# Fitting a minibinder to chorismate mutase

A helical protein surface mixes nonpolar patches with charged and hydrogen-bonding groups, and a binder must cover the former without stranding the latter. Here a 67-residue minibinder faces chorismate mutase from a flowering plant. All structures and outcomes are computational predictions, not laboratory measurements.

Target sequence: MFLYPAGASINMNNNIRSLYFEKLLPLFIVGGDDGNYVPTVQSDLASLQSLSRRIHYGRFVAEVKYRDAPQDYEPAIRAKDRNALMKLLTSESVEEMVKRRVEKKAMVFGQNVTLGDDNDNRPRYKIDPLVISRIYGEWVIPLTKIVQVEYLLRRLD

Starting binder: MDKKYFSEKEEKEIKKEALKVYKKNPKKGNASQALENSKILQKILNPPDPKDPLDQYIIKFLKEIEQ

Here is the predicted structure of the unmutated complex.
């Protein structure tokens, strides 16, 4: 087992579930009720599972970062200094590159969804790529960094 | 592999919660539009992207546990 066992206690699922229903899902809902609930609810569950998997990958990121340079993190870990760890884990230029990359991906995937030819007279409907970038900047990246901080705090236990 | 997924009990609660959201907003297209947006989000979230600088850490870790 490569991941340190103390990291197993980290669970952000309540935060992820709350943010999904309070913030993310309202950004996806832009029409009326067509009664297509069962496939849509199943897709909401898949999205929450994907978000949870993605955000909890922060433990893997933290382990790799720690092993690459333990001396960079150890003083802040021993001091239990969450703010120092967060600063060490934050690169605004890298995070901006990530946001731009997911924005580009959303443009590509949104086009593929809107190119269905079986109903050209329906309103075209595609998610705004800036909404995806916002989701990453405001929720995915910050929650993943919180997971990294909590993992590092437990790494020397 | 460590699994930080929602449990089956939580999945049932999530499904009920999602149904309430859609039934509160009875406008044409709401559920189908949320479905398409949800699928786009899933494609962006998985798998880790080797061109994404943060995902490169994830890929490095996942390769190490496969060995």
């Amino acid at each position: 087992m490569f991941l340190y066992p103390a990291g197993a206690s980290i669970n952000m699922n309540n935060n992820i579930r709350s943010l999904y229903f309070e913030k993310l899902l309202p950004l996806f809902i832009v029409g009326g009720d067509d009664g297509n609930y069962v496939p849509t609810v199943q897709s909401d569950l898949a999205s929450l599972q994907s978000l949870s998997r993605r955000i909890h990958y922060g433990r893997f990121v933290a382990e790799v970062k720690y092993r690459d340079a333990p001396q960079d993190y150890e003083p802040a870990i021993r001091a239990k200094d969450r703010n120092a760890l967060m600063k060490l884990l934050t690169s605004e230029s890298v995070e901006e590159m990530v946001k731009r990359r997911v924005e580009k991906k959303a443009m590509v995937f949104g086009q593929n969804v809107t190119l269905g030819d079986d109903n050209d007279n329906r309103p075209r409907y595609k998610i705004d790529p800036l909404v995806i970038s916002r989701i990453y900047g405001e929720w995915v990246i910050p929650l993943t960094k919180i997971v990294q901080v909590e993992y590092l705090l437990r790494r020397l236990d | 592999m460590d699994k930080k997924y929602f449990s089956e009990k939580e999945e049932k609660e999530i499904k009920k919660e999602a149904l309430k959201v859609y039934k509160k907003n009875p406008k044409k297209g709401n559920a189908s539009q949320a479905l398409e947006n949800s699928k786009i989000l899933q494609k962006i979230l998985n798998p880790p992207d080797p061109k994404d600088p943060l995902d490169q850490y994830i890929i490095k870790f996942l390769k190490e546990i496969e060995q």

Each round makes replacements in the reference, the best binder so far.

## Contacts across the three helices

Round 1. For the K4L, E10S, Q33I variant, we'd expect binding on par with the reference's. Binder Leu4 gives up a hydrogen bond to the backbone of target Ala8 but lies against Arg53 and His56. Binder position 10 hardly reaches the target, and Ile33 loses target Tyr125. None is kept.

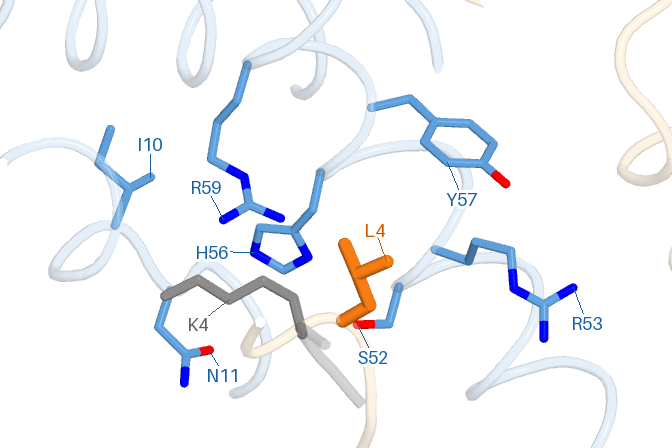
K4L near target Ser52, Arg53 and His56, with the old side chain gray, the new one orange and target residues blue. Dashes in these pictures mark polar contacts in a single prediction; the discussion ignores those that don't recur across predictions.

Round 2. K15L with L54E seems favorable to predicted binding, and both enter the reference. Binder Leu15 extends a nonpolar contact with target Val41 to Leu45. Binder Glu54 exchanges contact with target Val98 for a salt bridge to Lys65. Each suits its neighbors chemically, and either could account for the gain.

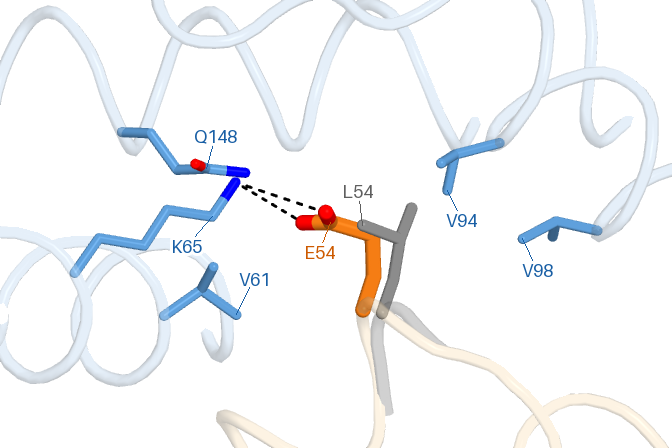
L54E with target Lys65 and Val98.

Round 3. E17M, S38T and F61G together are predicted to be neutral for binding and are dropped. Binder Met17 forfeits a salt bridge to target Arg17, while Thr38 keeps a hydrogen bond to target Ser43 and adds Phe28. Binder Gly61 abandons a broad patch including target Phe2, Phe60 and Val64, suggesting that this ring is dispensable or its loss offset.

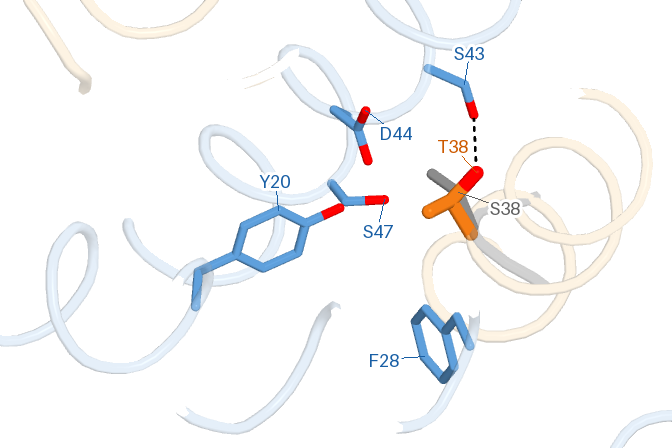
S38T with target Phe28, Ser43 and Ser47.

Round 4. With L41F and I65E, predicted affinity will probably stay put, so the reference stands. Binder Leu41 meets target Phe28; the larger Phe41 also reaches Leu24, Leu51 and Ile135. Binder position 65 only grazes the target either way. The fuller packing brings no evident net gain.

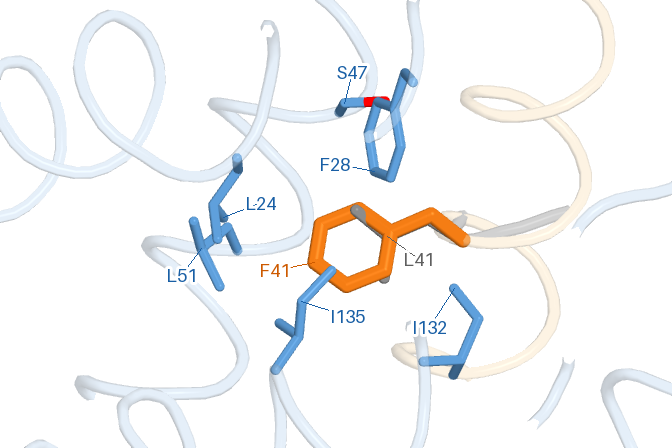
L41F among target Leu24, Phe28, Leu51 and Ile135.

Round 5. P26I with L35A is expected to weaken the complex, and both are discarded. Binder Ile26 loses proline's backbone hydrogen bond with target Asp33. Shortening binder Leu35 gives up target Pro39, despite a new backbone bond to Ser43. Reduced packing or the loss of proline's rigidity may be responsible.

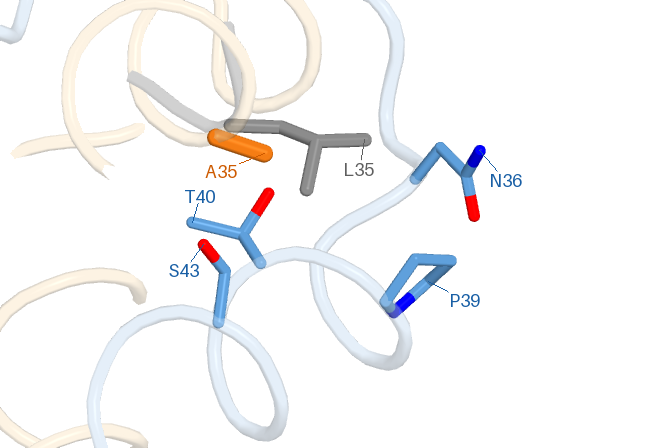
L35A with target Pro39, Thr40 and Ser43.

## The N-terminal loop and the aromatic patches

Round 6. For F6Y, A31V and F61Y, we'd expect binding to match the reference, which is unchanged. Binder Tyr6 adds hydrogen bonds to the backbone of target Asn13 and Arg17 but loses Ile16. Binder Tyr61 bonds to the backbone of target Leu3, while Val31 loses a backbone bond to target Asp34.

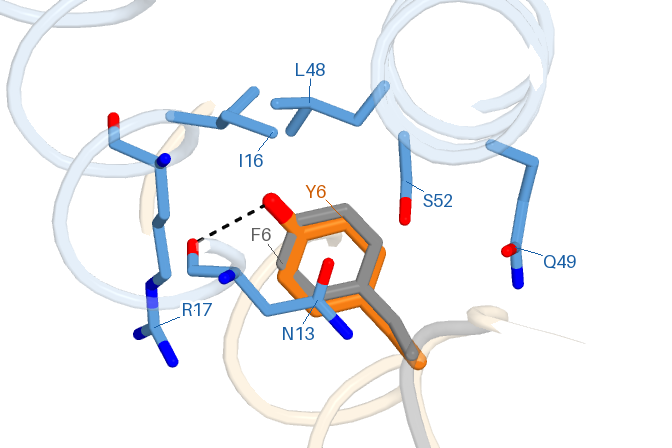
F6Y with target Asn13, Ile16, Arg17 and Gln49.

Round 7. The combination M1L, L41I and F61L seems unfavorable to predicted binding and is dropped. Binder Leu1 reaches target Phe60, Leu61 retains only that residue, and Ile41 still meets target Phe28. Since glycine was tolerated at 61, the missing ring is an incomplete explanation. Binder Ser38 also loses hydrogen bonds, perhaps because the β-branched Ile41 shifts the helix.

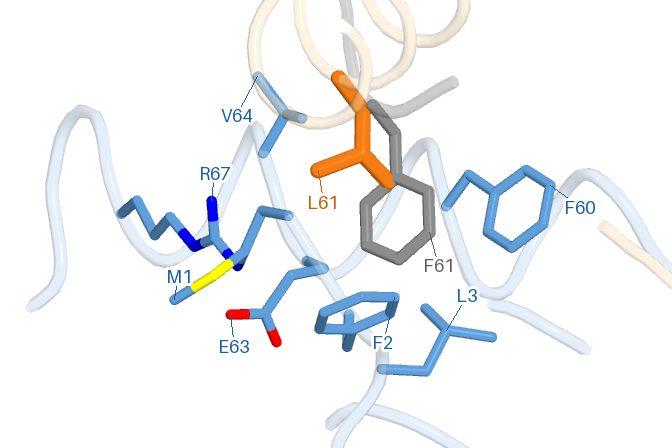
F61L with target Phe2, Leu3, Phe60 and Val64.

Round 8. F6Y, N30G and A34S are predicted to be beneficial for binding, and all are carried forward. Binder Tyr6 repeats its earlier hydrogen bonds. Gly30 sheds backbone bonds to target Val30 and Gly32, possibly letting the binder loop relax, and Ser34 settles against target Phe28. F6Y also appeared in a neutral round, so it cannot simply take the credit.

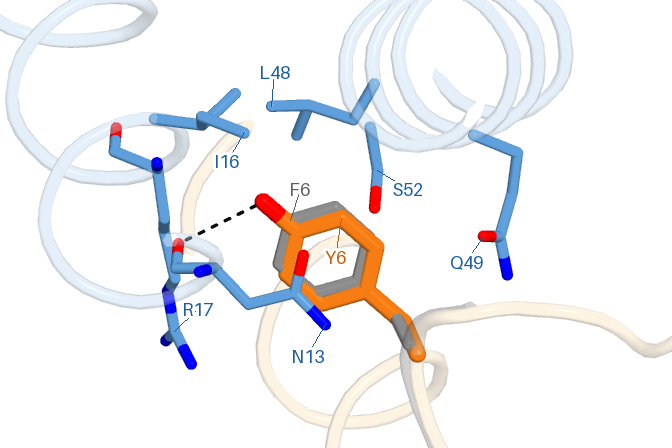
F6Y with target Asn13, Arg17, Leu48 and Ser52.

## The third helix and its neighbors

Round 9. With F61M and I65E, affinity is predicted to hold steady, and neither is kept. Binder Met61 releases the target's N-terminal residues but retains Phe60, Glu63 and Val64 and adds Arg67. Binder Glu65 loosens the contact with target Met1. This edge appears accommodating.

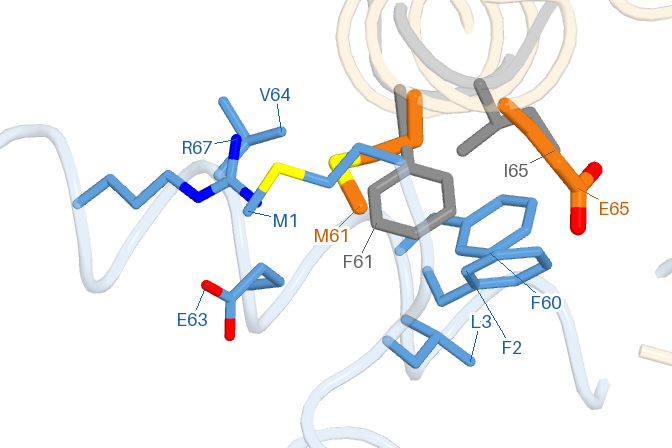
F61M and I65E near target Met1, Phe60, Val64 and Arg67.

Round 10. N37S with E54D is expected to leave the complex about as stable, so the reference remains. Binder Ser37 loses a hydrogen bond to the backbone of target Phe28 but still touches Phe28 and Ile127. Binder Asp54 preserves the salt bridge to target Lys65, suggesting that either acid can serve.

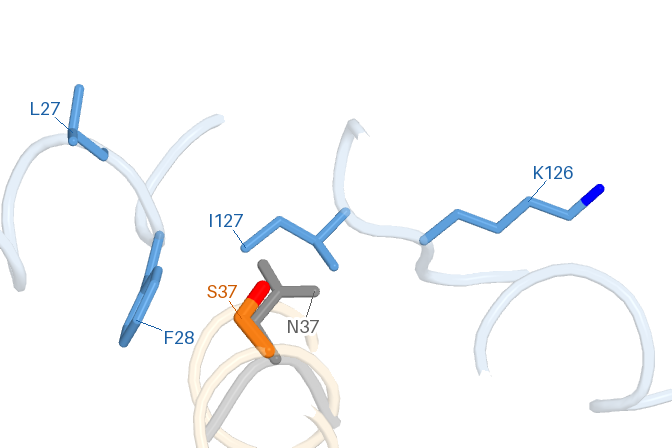
N37S with target Phe28 and Ile127.

Round 11. For K43R, D49L and I65F, we'd expect weaker binding than the reference's, and they are dropped. Binder Arg43 keeps target Phe109, but Leu49 cannot replace aspartate's salt bridge to target Lys105. Binder Phe65 moves from target Met1 to Arg54, which loses its hydrogen bond to the backbone of binder Leu45. Both disruptions are plausible causes.

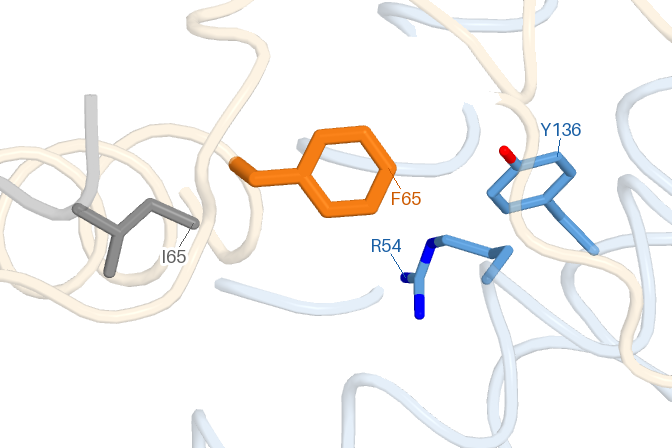
I65F near target Arg54 and Tyr136, with the old binder laid onto the new pose.

Round 12. Y5E, F61Y and E64H seem inconsequential for predicted binding and are not retained. Binder Glu5 keeps its backbone bonds but loses target His56 and Arg59. Binder Tyr61 hydrogen-bonds to the backbone of target Phe2 and Leu3, and His64 to target Arg67, perhaps compensating.

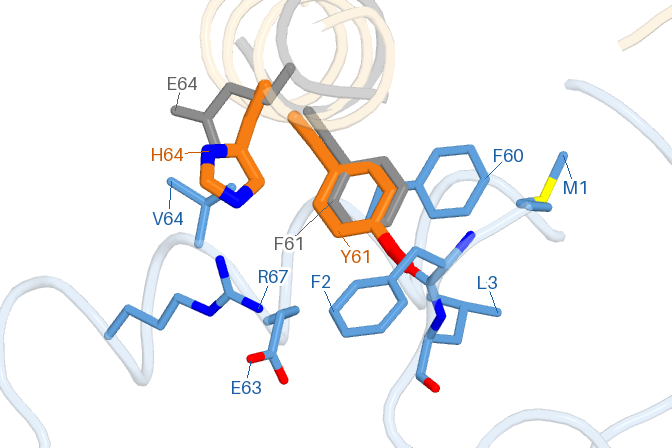
F61Y and E64H with target Phe2, Leu3 and Arg67.

## The faces of the first and second helices

Round 13. E11F, A18V and I65S are predicted to be strongly detrimental to binding and are discarded. Binder Phe11 cannot make glutamate's hydrogen bond to target Gln49, which also loses contacts with binder Tyr5 and Tyr6. Binder Val18 meets the same target residues as alanine, Phe21, Val41 and Asp44, and may crowd them. Binder Ser65 only brushes target Met1, at a position that has tolerated a polar residue.

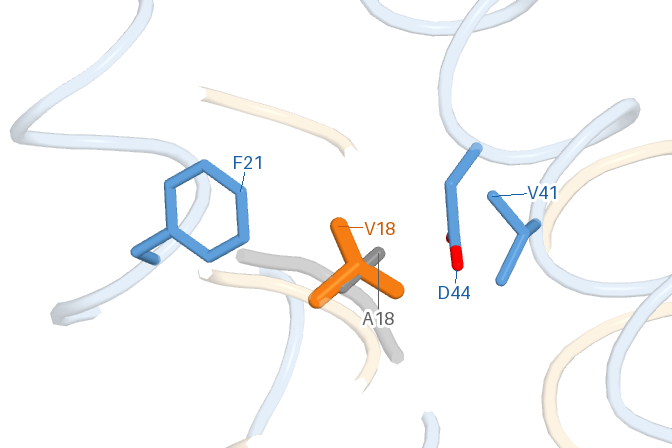
A18V with target Phe21, Val41 and Asp44.

Round 14. With P26K, L41F and Y57F, predicted affinity will probably increase, and all join the reference. Binder Phe41 again fills the target's nonpolar pocket, while Phe57 keeps tyrosine's contacts with target Val61, Val64 and Lys65. Binder Lys26 only skims target Asp34 and Tyr37, but nearby Tyr22 and Gly30 gain backbone hydrogen bonds to that segment. Given round 4, the benefit may depend on L41F's companions or on the altered reference.

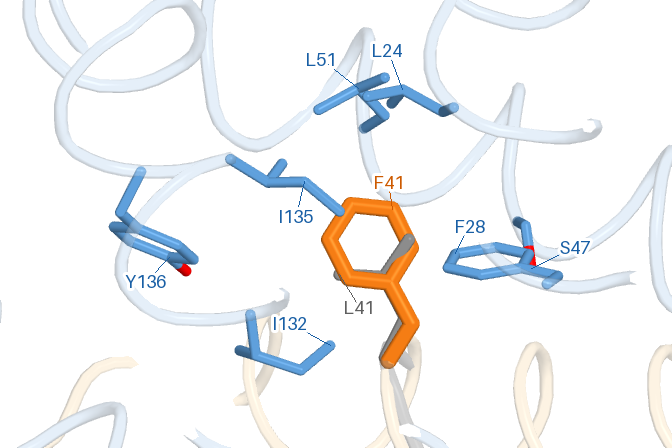
L41F with target Leu24, Phe28, Leu51 and Ile135.

Round 15. Q42D, N46S and P53M are expected to weaken the complex greatly and are dropped. In the reference, binder Gln42 hydrogen-bonds to target Ser43 and Ser47, Asn46 bonds to target Ser50, and Pro53 touches target Met97. The variant cannot be placed reliably, so its contacts are unknown. Shorter polar side chains may fall short of the serines, or losing proline may disturb the start of the third helix.

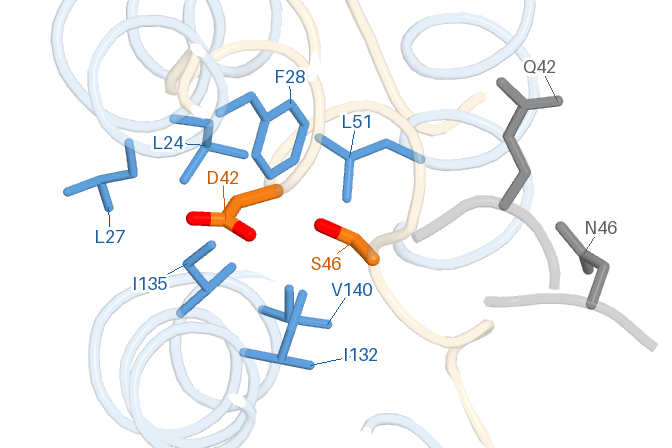
Q42D and N46S with target Leu24, Phe28 and Leu51, the variant laid onto the earlier design's pose.

Round 16. For D2Q, E36R and S38A, we'd expect weaker binding, and the reference stands. Binder Gln2 loses a salt bridge to target Arg53, and Ala38 loses hydrogen bonds to target Ser43 and Ser47. Binder Arg36 still meets target Val113, though with reversed charge. The missing polar contacts offer a likely explanation.

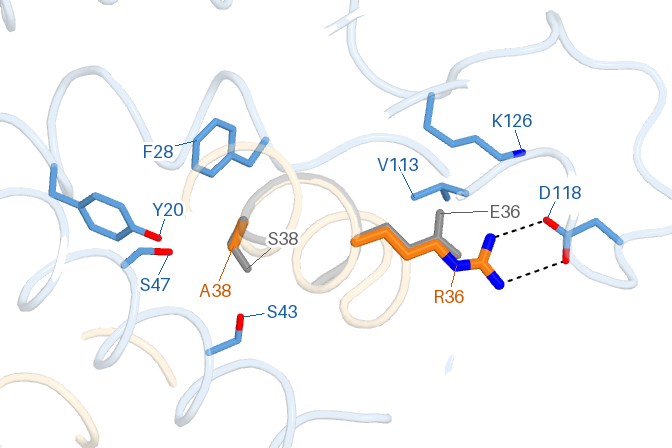
S38A and E36R with target Ser43, Ser47 and Val113.

## What the target wants

The best design comes from round 14 and carries F6Y, K15L, P26K, N30G, A34S, L41F, L54E and Y57F. It is predicted to bind far better than the start, with a confidently modelled interface.

Final binder: MDKKYYSEKEEKEILKEALKVYKKNKKKGGASQSLENSKIFQKILNPPDPKDPEDQFIIKFLKEIEQ

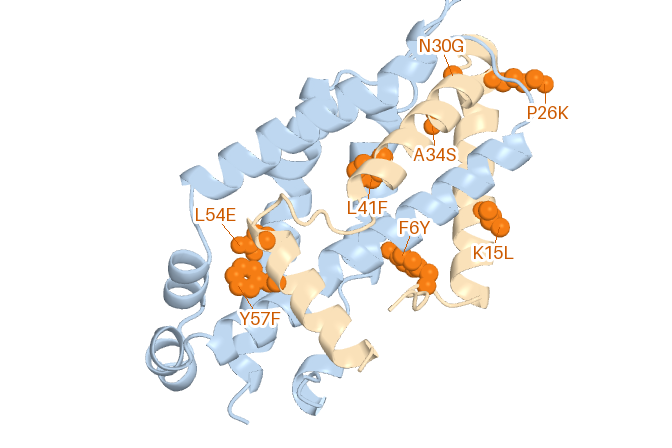
The final complex, with the target pale blue, the binder pale orange and side chains that differ from the start as orange spheres.

Because replacements came in groups, preferences at single positions are inferences. The predictions favor nonpolar binder residues at 14 and 15 against target Leu45, a small one at 18, and leucine at 35. Aromatic rings suit binder position 6 beside target Arg17, position 22 beside Tyr37, and position 41 beside Phe28 and Leu51, where neighboring binder Ile44 and Leu45 extend the packing.

They also favor hydrogen-bonding partners: binder Glu11 for target Gln49, and a hydroxyl at 38 with Gln42 and Asn46 for target Ser43, Ser47 and Ser50. Acids at binder positions 2, 49 and 54 complement target Arg53, Lys105 and Lys65.

Binder positions 61 and 65 tolerate several side chains. The changes to avoid are those seen in variants predicted to bind more weakly: removing the acids at 2, 11 or 49, shortening or stripping the polar groups facing the serines, trimming Leu35, and adding β-branched residues at 18 or 41.